# Mutating a minibinder against a Streptomyces serine/threonine-protein kinase

Target, a serine/threonine-protein kinase from Streptomyces: MGDTRLIQGRYRLLDLIGRGGMGEVWRARDESLGRQVAVKCLKPLDTQPDQSFTRVLRERFRREARVAAALQHRGVTVVHDFGESDGVLFLVMELLEGRNLSQLLEDNKHHPLAVPAVVEIADQVASALAYTHLQGIVHRDLKPANIMLLTDGTVKICDFGIARLGRDVTFTSRLTGTD

Starting minibinder: MSISREELRELLAEIAEQAIEEMKNMSKEERKEYIKEFKEEIREILSKLGLEQNPEAIAFIEYLLINVIAQAASS

Backbone model:
Amino acid sequence: MGDTRLIQGRYRLLDLIGRGGMGEVWRARDESLGRQVAVKCLKPLDTQPDQSFTRVLRERFRREARVAAALQHRGVTVVHDFGESDGVLFLVMELLEGRNLSQLLEDNKHHPLAVPAVVEIADQVASALAYTHLQGIVHRDLKPANIMLLTDGTVKICDFGIARLGRDVTFTSRLTGTD
Amino acid sequence: MSISREELRELLAEIAEQAIEEMKNMSKEERKEYIKEFKEEIREILSKLGLEQNPEAIAFIEYLLINVIAQAASS
């Protein structure tokens, strides 16, 4: 993705807040609504000649983005919009202020979290997963880095409903160590 | 889910605290073996408590508990 500054004439990218194998996450401004959002720009498959998405992947992305946008649960990150700009698929979601669980666990390796705090996190994640499974939706990339702990104590699962495109590392493989 | 939210929290807390206490008196090698058995036991418990149809929740809870228990027992 080049520095487009303004995605689809609406989302102005401000700061990079995350980078991974699937792409980048930017803090951005929704110029239409005048609020800050998070924009995830998804990386095309490495093997595609022109670094673009196939028609199948585009259709899958649209379907899963619509599903994610329909989820309404305190433990699931809100998805506002999605689309494609200059061959890059993007997802617009609420901007969360907090720490991801991976970072929290690392910061506490010498000062372990108290049992009540761990149970609270587990409870909130289980509640969100129960809701989404009743909706027929599987995360497919659930890992500590996709779980945000907000300053008000709310725990939110990010990227829910969106399959990792093209280079998937499954939730089960990562947590069980069988990959 | 067949268990109440409160029951799940109580069970998770009991399991975590018991594991920490048991592991405090173990050698490094004994802890590794305990964690392997713990993984099997926690999966069975969560499955029997109605989480059988939610393997992602089971895997996440297992991962979180093991991480915290191992850190607490080593401190």

Every structure and binding change described here was predicted by computer, not measured.

## 1. Gln71 to Val

Gln71, near the end of the binder's third helix, rested against the target's Pro112. Mutating it to Val was computed to be neutral. The smaller side chain touched the target's Asn108 instead, apparently an even trade. The starting design remained the reference, the best design so far.

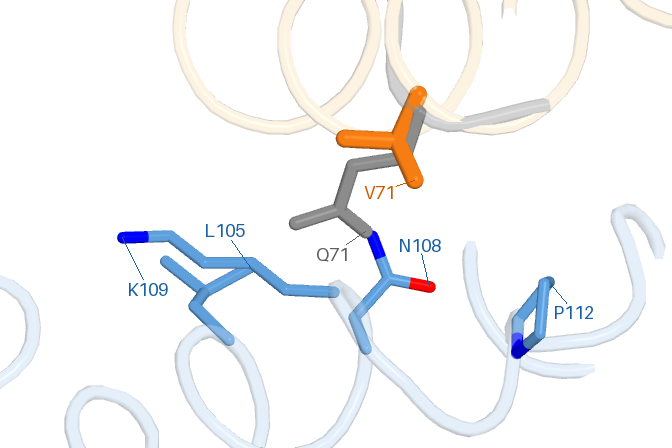
Gln71 to Val near the target's Asn108 and Pro112, with the old side chain gray, the new one orange and target residues blue. Dashes in these pictures mark polar contacts in a single prediction; the text goes by what most predictions agree on, which may be fewer bonds.

## 2. Val68 to Glu

One turn earlier, the binder's Val68, which contacted the target's Val118, became Glu. Predicted affinity fell. Glu68 reached the target's Leu105 and Val118 and hydrogen-bonded to its Leu113 backbone, while binder Leu51 gained contact with target Ala130. These additions probably could not repay the cost of stripping water from a charged group among hydrophobic residues.

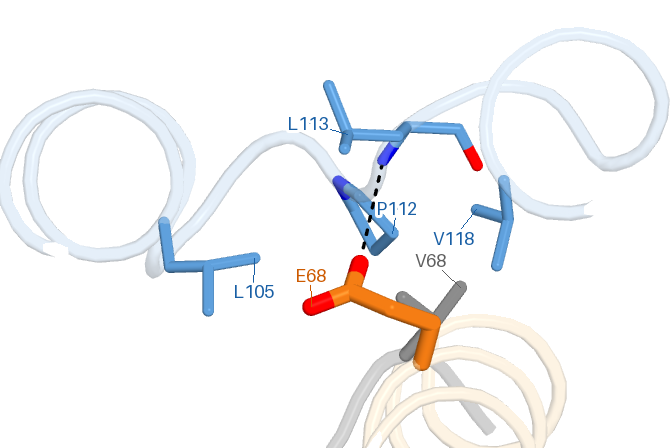
Val68 to Glu, with the target's Leu105, Leu113 and Val118.

## 3. Ala57 to Val

Ala57, early in the binder's third helix, sat against the target's Leu129. Replacing it with Val was computed to be strongly unfavorable. The variant could not be placed reliably on the target, so its contacts were unknown. Alanine may have fitted a gap too tight for a branched side chain.

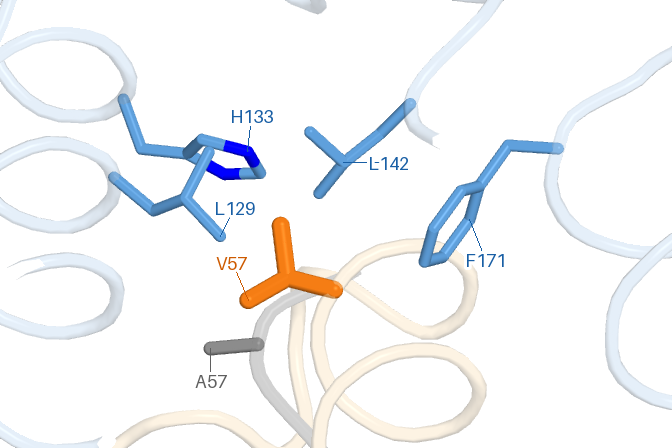
Ala57 to Val, laid onto the earlier design's pose, near the target's Leu129, His133 and Leu142.

## 4. Glu17 to Pro

In the binder's first helix, Glu17 touched the target's Val115. With Pro in its place, predicted affinity fell. The Val115 contact survived, and binder Asn54 even gained one with target Leu129. The likelier problem was the helix itself, since proline lacks the backbone NH needed for helical hydrogen bonding.

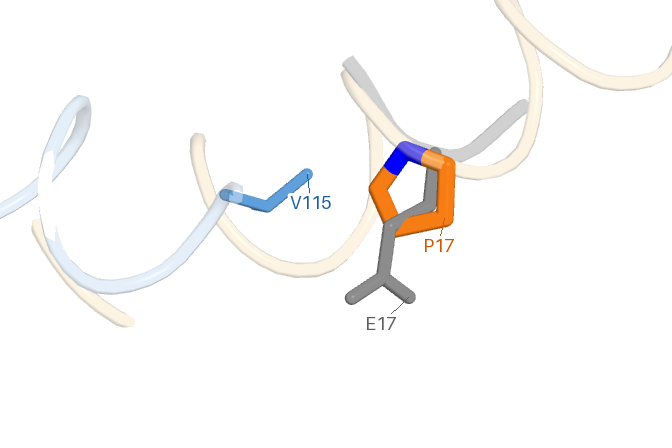
Glu17 to Pro beside the target's Val115.

## 5. Asn67 to Tyr

Asn67, on the binder's third helix, only grazed the target's Leu105. Its mutation to Tyr was computed to be favorable. Tyr67 lay against Leu105 and hydrogen-bonded to its backbone, and binder Glu56 gained contact with target Val138. The large ring plausibly covered hydrophobic surface that Asn had left exposed. This variant became the reference.

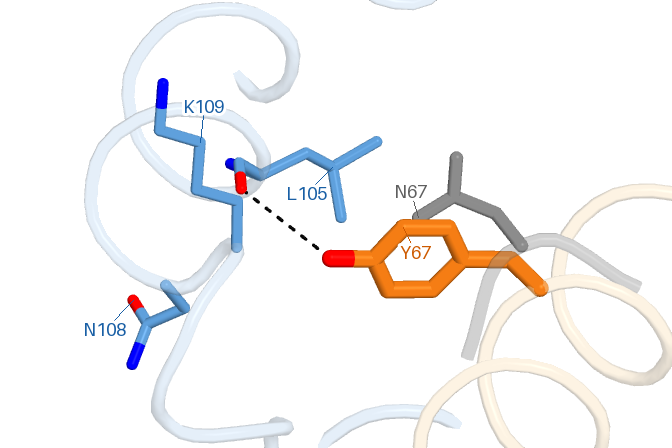
Asn67 to Tyr, with the target's Leu105, Asn108 and Lys109.

## 6. Glu56 to Val

Near the start of the binder's third helix, Glu56 touched the target's Val138 and His139 and hydrogen-bonded to the backbone of its His139 and Arg140. Predicted affinity fell sharply when Val replaced it.

Val56 still touched His139, but its side chain could form no hydrogen bonds. Binder Phe60 and Leu64 also lost contact with target Leu101 and Ile121, respectively, although binder Arg9 gained a salt bridge to target Glu120. Losing the polar anchor may have unsettled the helix farther along.

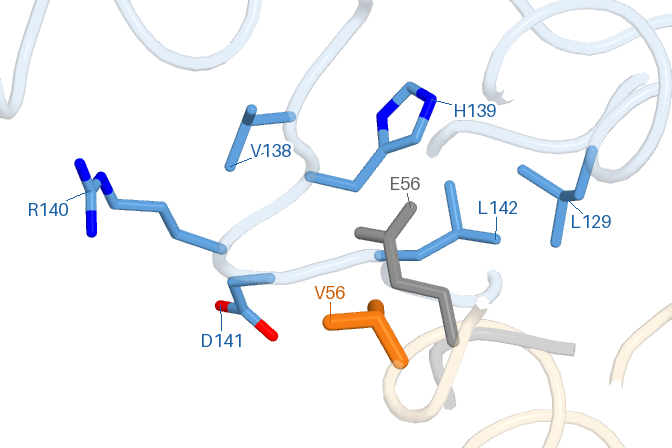
Glu56 to Val, with the target's Val138, His139 and Arg140.

## 7. Phe60 to Tyr

Phe60, on the binder's third helix, nestled among the target's Leu101, Ile121, Val125, Leu142 and Ile147. Mutation to Tyr, which adds only a hydroxyl, was computed to be highly unfavorable. No dependable binding arrangement emerged. This hydrophobic pocket probably offered the hydroxyl neither room nor a hydrogen-bonding partner.

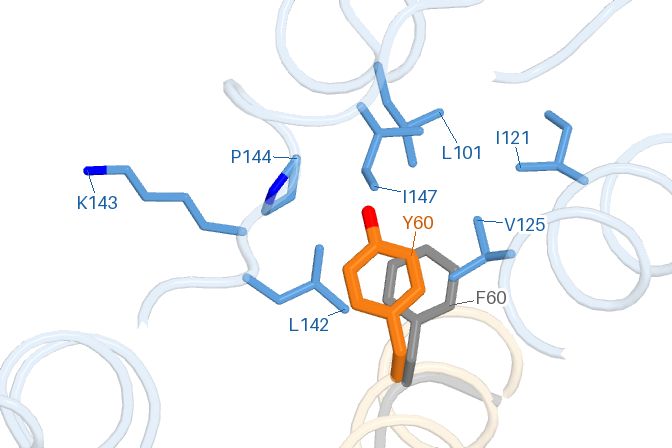
Phe60 to Tyr among the target's Leu101, Ile121, Val125, Leu142 and Ile147.

## 8. Ala72 to His

Toward the end of the same helix, the binder's Ala72 made only marginal contact with the target's Pro112. On mutation to His, predicted affinity rose. His72 leaned against Pro112 and hydrogen-bonded to the target's Leu113 backbone. A polar ring seemed well suited to this loop, offering both a flat face for the proline and a nitrogen for the backbone. The variant, carrying Tyr67 and His72, became the reference.

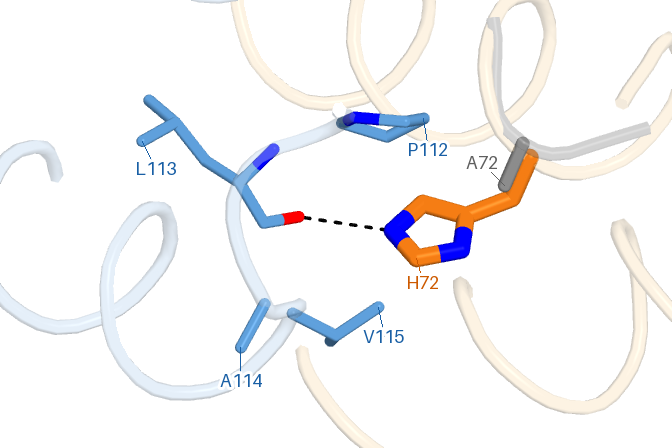
Ala72 to His beside the target's Pro112 and Leu113.

## 9. Tyr67 to Phe

In the new reference, the binder's Tyr67 touched the target's Leu105, though without the earlier hydrogen bond. Removing its hydroxyl by mutation to Phe left predicted affinity about level. Phe67 kept the Leu105 contact, suggesting that the ring supplied most of the benefit at this position. Tyr67 was retained.

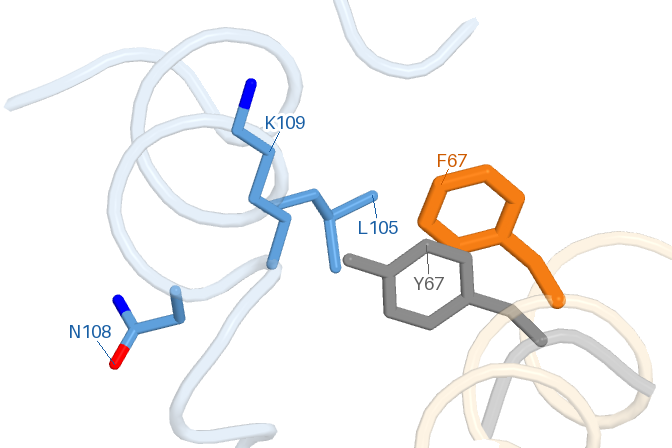
Tyr67 to Phe, with the target's Leu105, Asn108 and Lys109.

## 10. Leu12 to Gln

Leu12, on the binder's first helix, met the target's Val119. Exchanging it for Gln was computed to make little difference. Gln12 still touched Val119, while binder Arg9 gained a salt bridge to target Glu120 and binder Ala16 lost contact with target Val115. Either these shifts balanced out or the site was exposed enough to tolerate a polar group. Leu12 stayed.

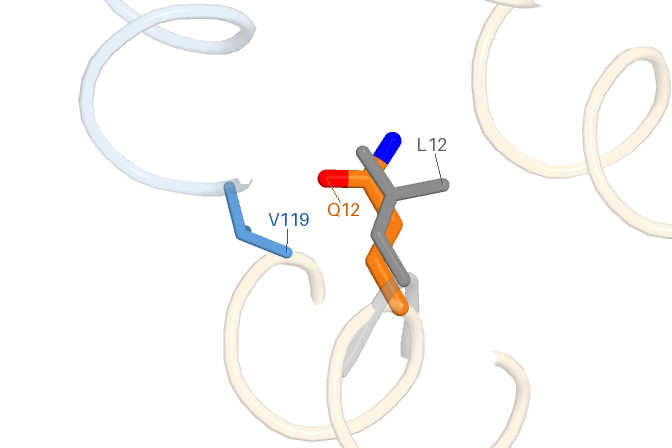
Leu12 to Gln beside the target's Val119.

## 11. Glu56 to Ser

The binder's Glu56, still touching the target's His139 and bonded to the His139 and Arg140 backbone, was next mutated to Ser. The change was computed to be unfavorable. Ser56 kept the hydrogen bond to His139 but lost the one to Arg140, and binder Asn54 lost its bond to the target's Leu129 backbone. A short hydroxyl side chain apparently replaced only part of what the longer carboxylate provided.

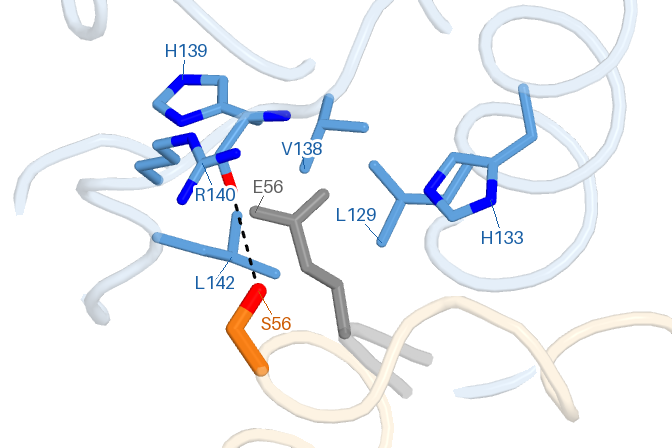
Glu56 to Ser, with the target's Leu129, His139 and Arg140.

## 12. Ile20 to Gln

Ile20, on the binder's first helix, just brushed the target's Val115. Substituting Gln brought a steep fall in predicted affinity. Gln20 brushed Val115 in much the same way, so the contacts did not explain the result. One possibility is that Ile20 helped hold the binder's own helices together.

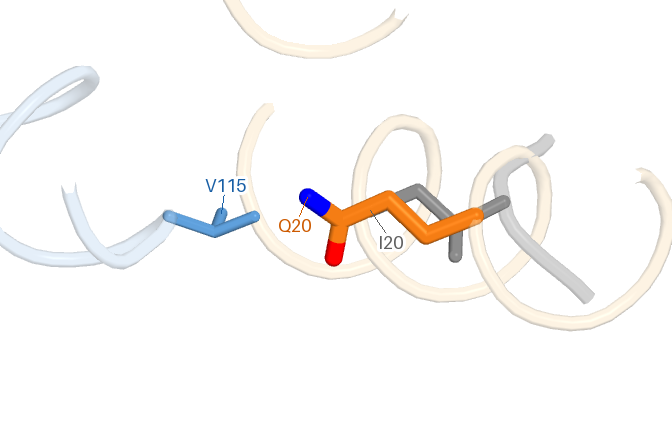
Ile20 to Gln near the target's Val115.

## 13. Glu56 to Leu

Here Leu took the place of the binder's Glu56, the hydrogen-bonding partner of the target's His139 and Arg140 backbone. Predicted affinity fell. Leu56 touched His139 but made neither bond. Together, the Val, Ser and Leu variants suggested that this loop preferred a long hydrogen-bond acceptor. Val may have fared worst because its branching next to the backbone also suits helices poorly.

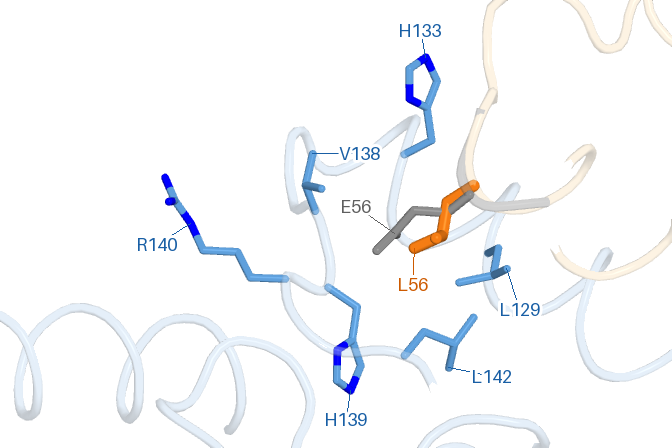
Glu56 to Leu, with the target's Val138, His139 and Arg140.

## 14. Arg9 to Lys

Arg9, on the binder's first helix, touched the target's Val119 and formed a salt bridge with its Asp123. Mutation to Lys was computed to be favorable. Lys9 kept those contacts and also paired with the target's Glu120, although binder Ala16 lost touch with target Val115.

Its compact charged tip may have fitted better between the acidic side chains. The extra bridge alone was an incomplete explanation, since Arg9 had also reached Glu120 in the Val56 and Gln12 variants without a net gain. Lys9 joined Tyr67 and His72 in the reference.

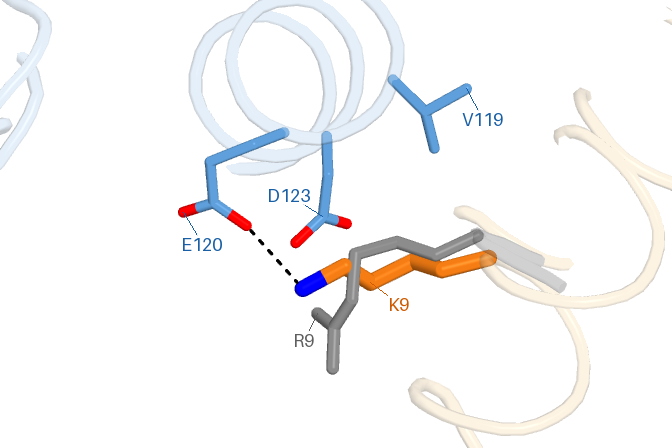
Arg9 to Lys, with the target's Val119, Glu120 and Asp123.

## 15. Ile61 to Val

Ile61, on the binder's third helix, contacted the target's Ala122 and Ala126. Shortening it to Val left predicted affinity essentially unchanged. Val61 kept Ala122 but lost Ala126, while binder Leu64 gained contact with Ala122, perhaps compensating. Ile61 was retained.

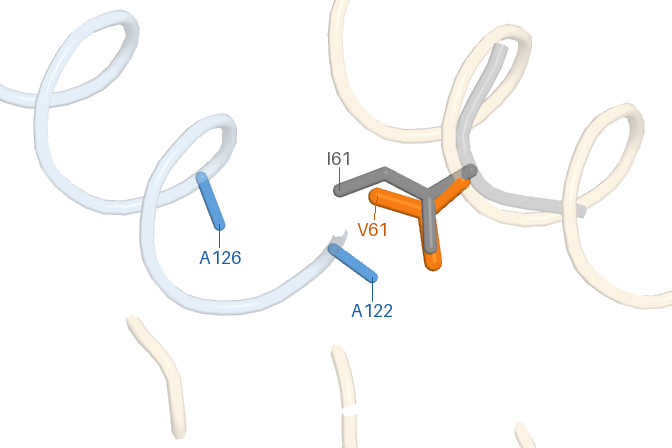
Ile61 to Val beside the target's Ala122 and Ala126.

## What this target wants from a binder

The best design combined Asn67 to Tyr, Ala72 to His and Arg9 to Lys. Its modelled interface was confident, and its predicted affinity was far above that of the starting design.

Final sequence: MSISREELKELLAEIAEQAIEEMKNMSKEERKEYIKEFKEEIREILSKLGLEQNPEAIAFIEYLLIYVIAQHASS

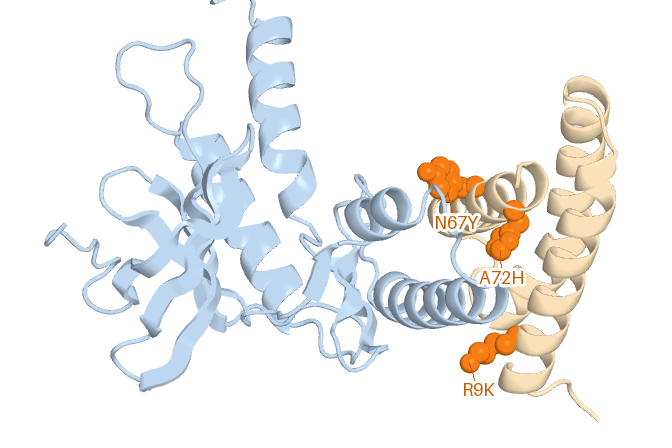
The final complex, with the target pale blue, the binder pale orange and the mutated side chains as orange spheres.

The predictions favor a third helix with a close-fitting hydrophobic face. On the binder, that means a small Ala57 against the target's Leu129, Phe60 in the pocket around Val125, Leu142 and Ile147, and Leu64 and Val68 over Val118. Either Ile or Val can serve at position 61.

Farther along that helix, they favor an aromatic ring at binder position 67 over the target's Leu105, and His72 against its Pro112 and Leu113 loop. Near the helix start, Glu56 outperformed every replacement tried, although its backbone hydrogen bonds were not evident in the final model. On the first helix, the binder's Arg5 and Lys9 complement the target's Asp123, with Lys9 also reaching Glu120. Binder positions 12 and 71 each tolerated the substitution tried.

The predictions disfavor extra bulk at binder position 57, a hydroxyl on the ring at 60, a negative charge at 68, proline at 17 and a polar replacement for Ile20. The favored mutations extended lightly touching side chains or refined a charge pairing, while leaving the hydrophobic center intact.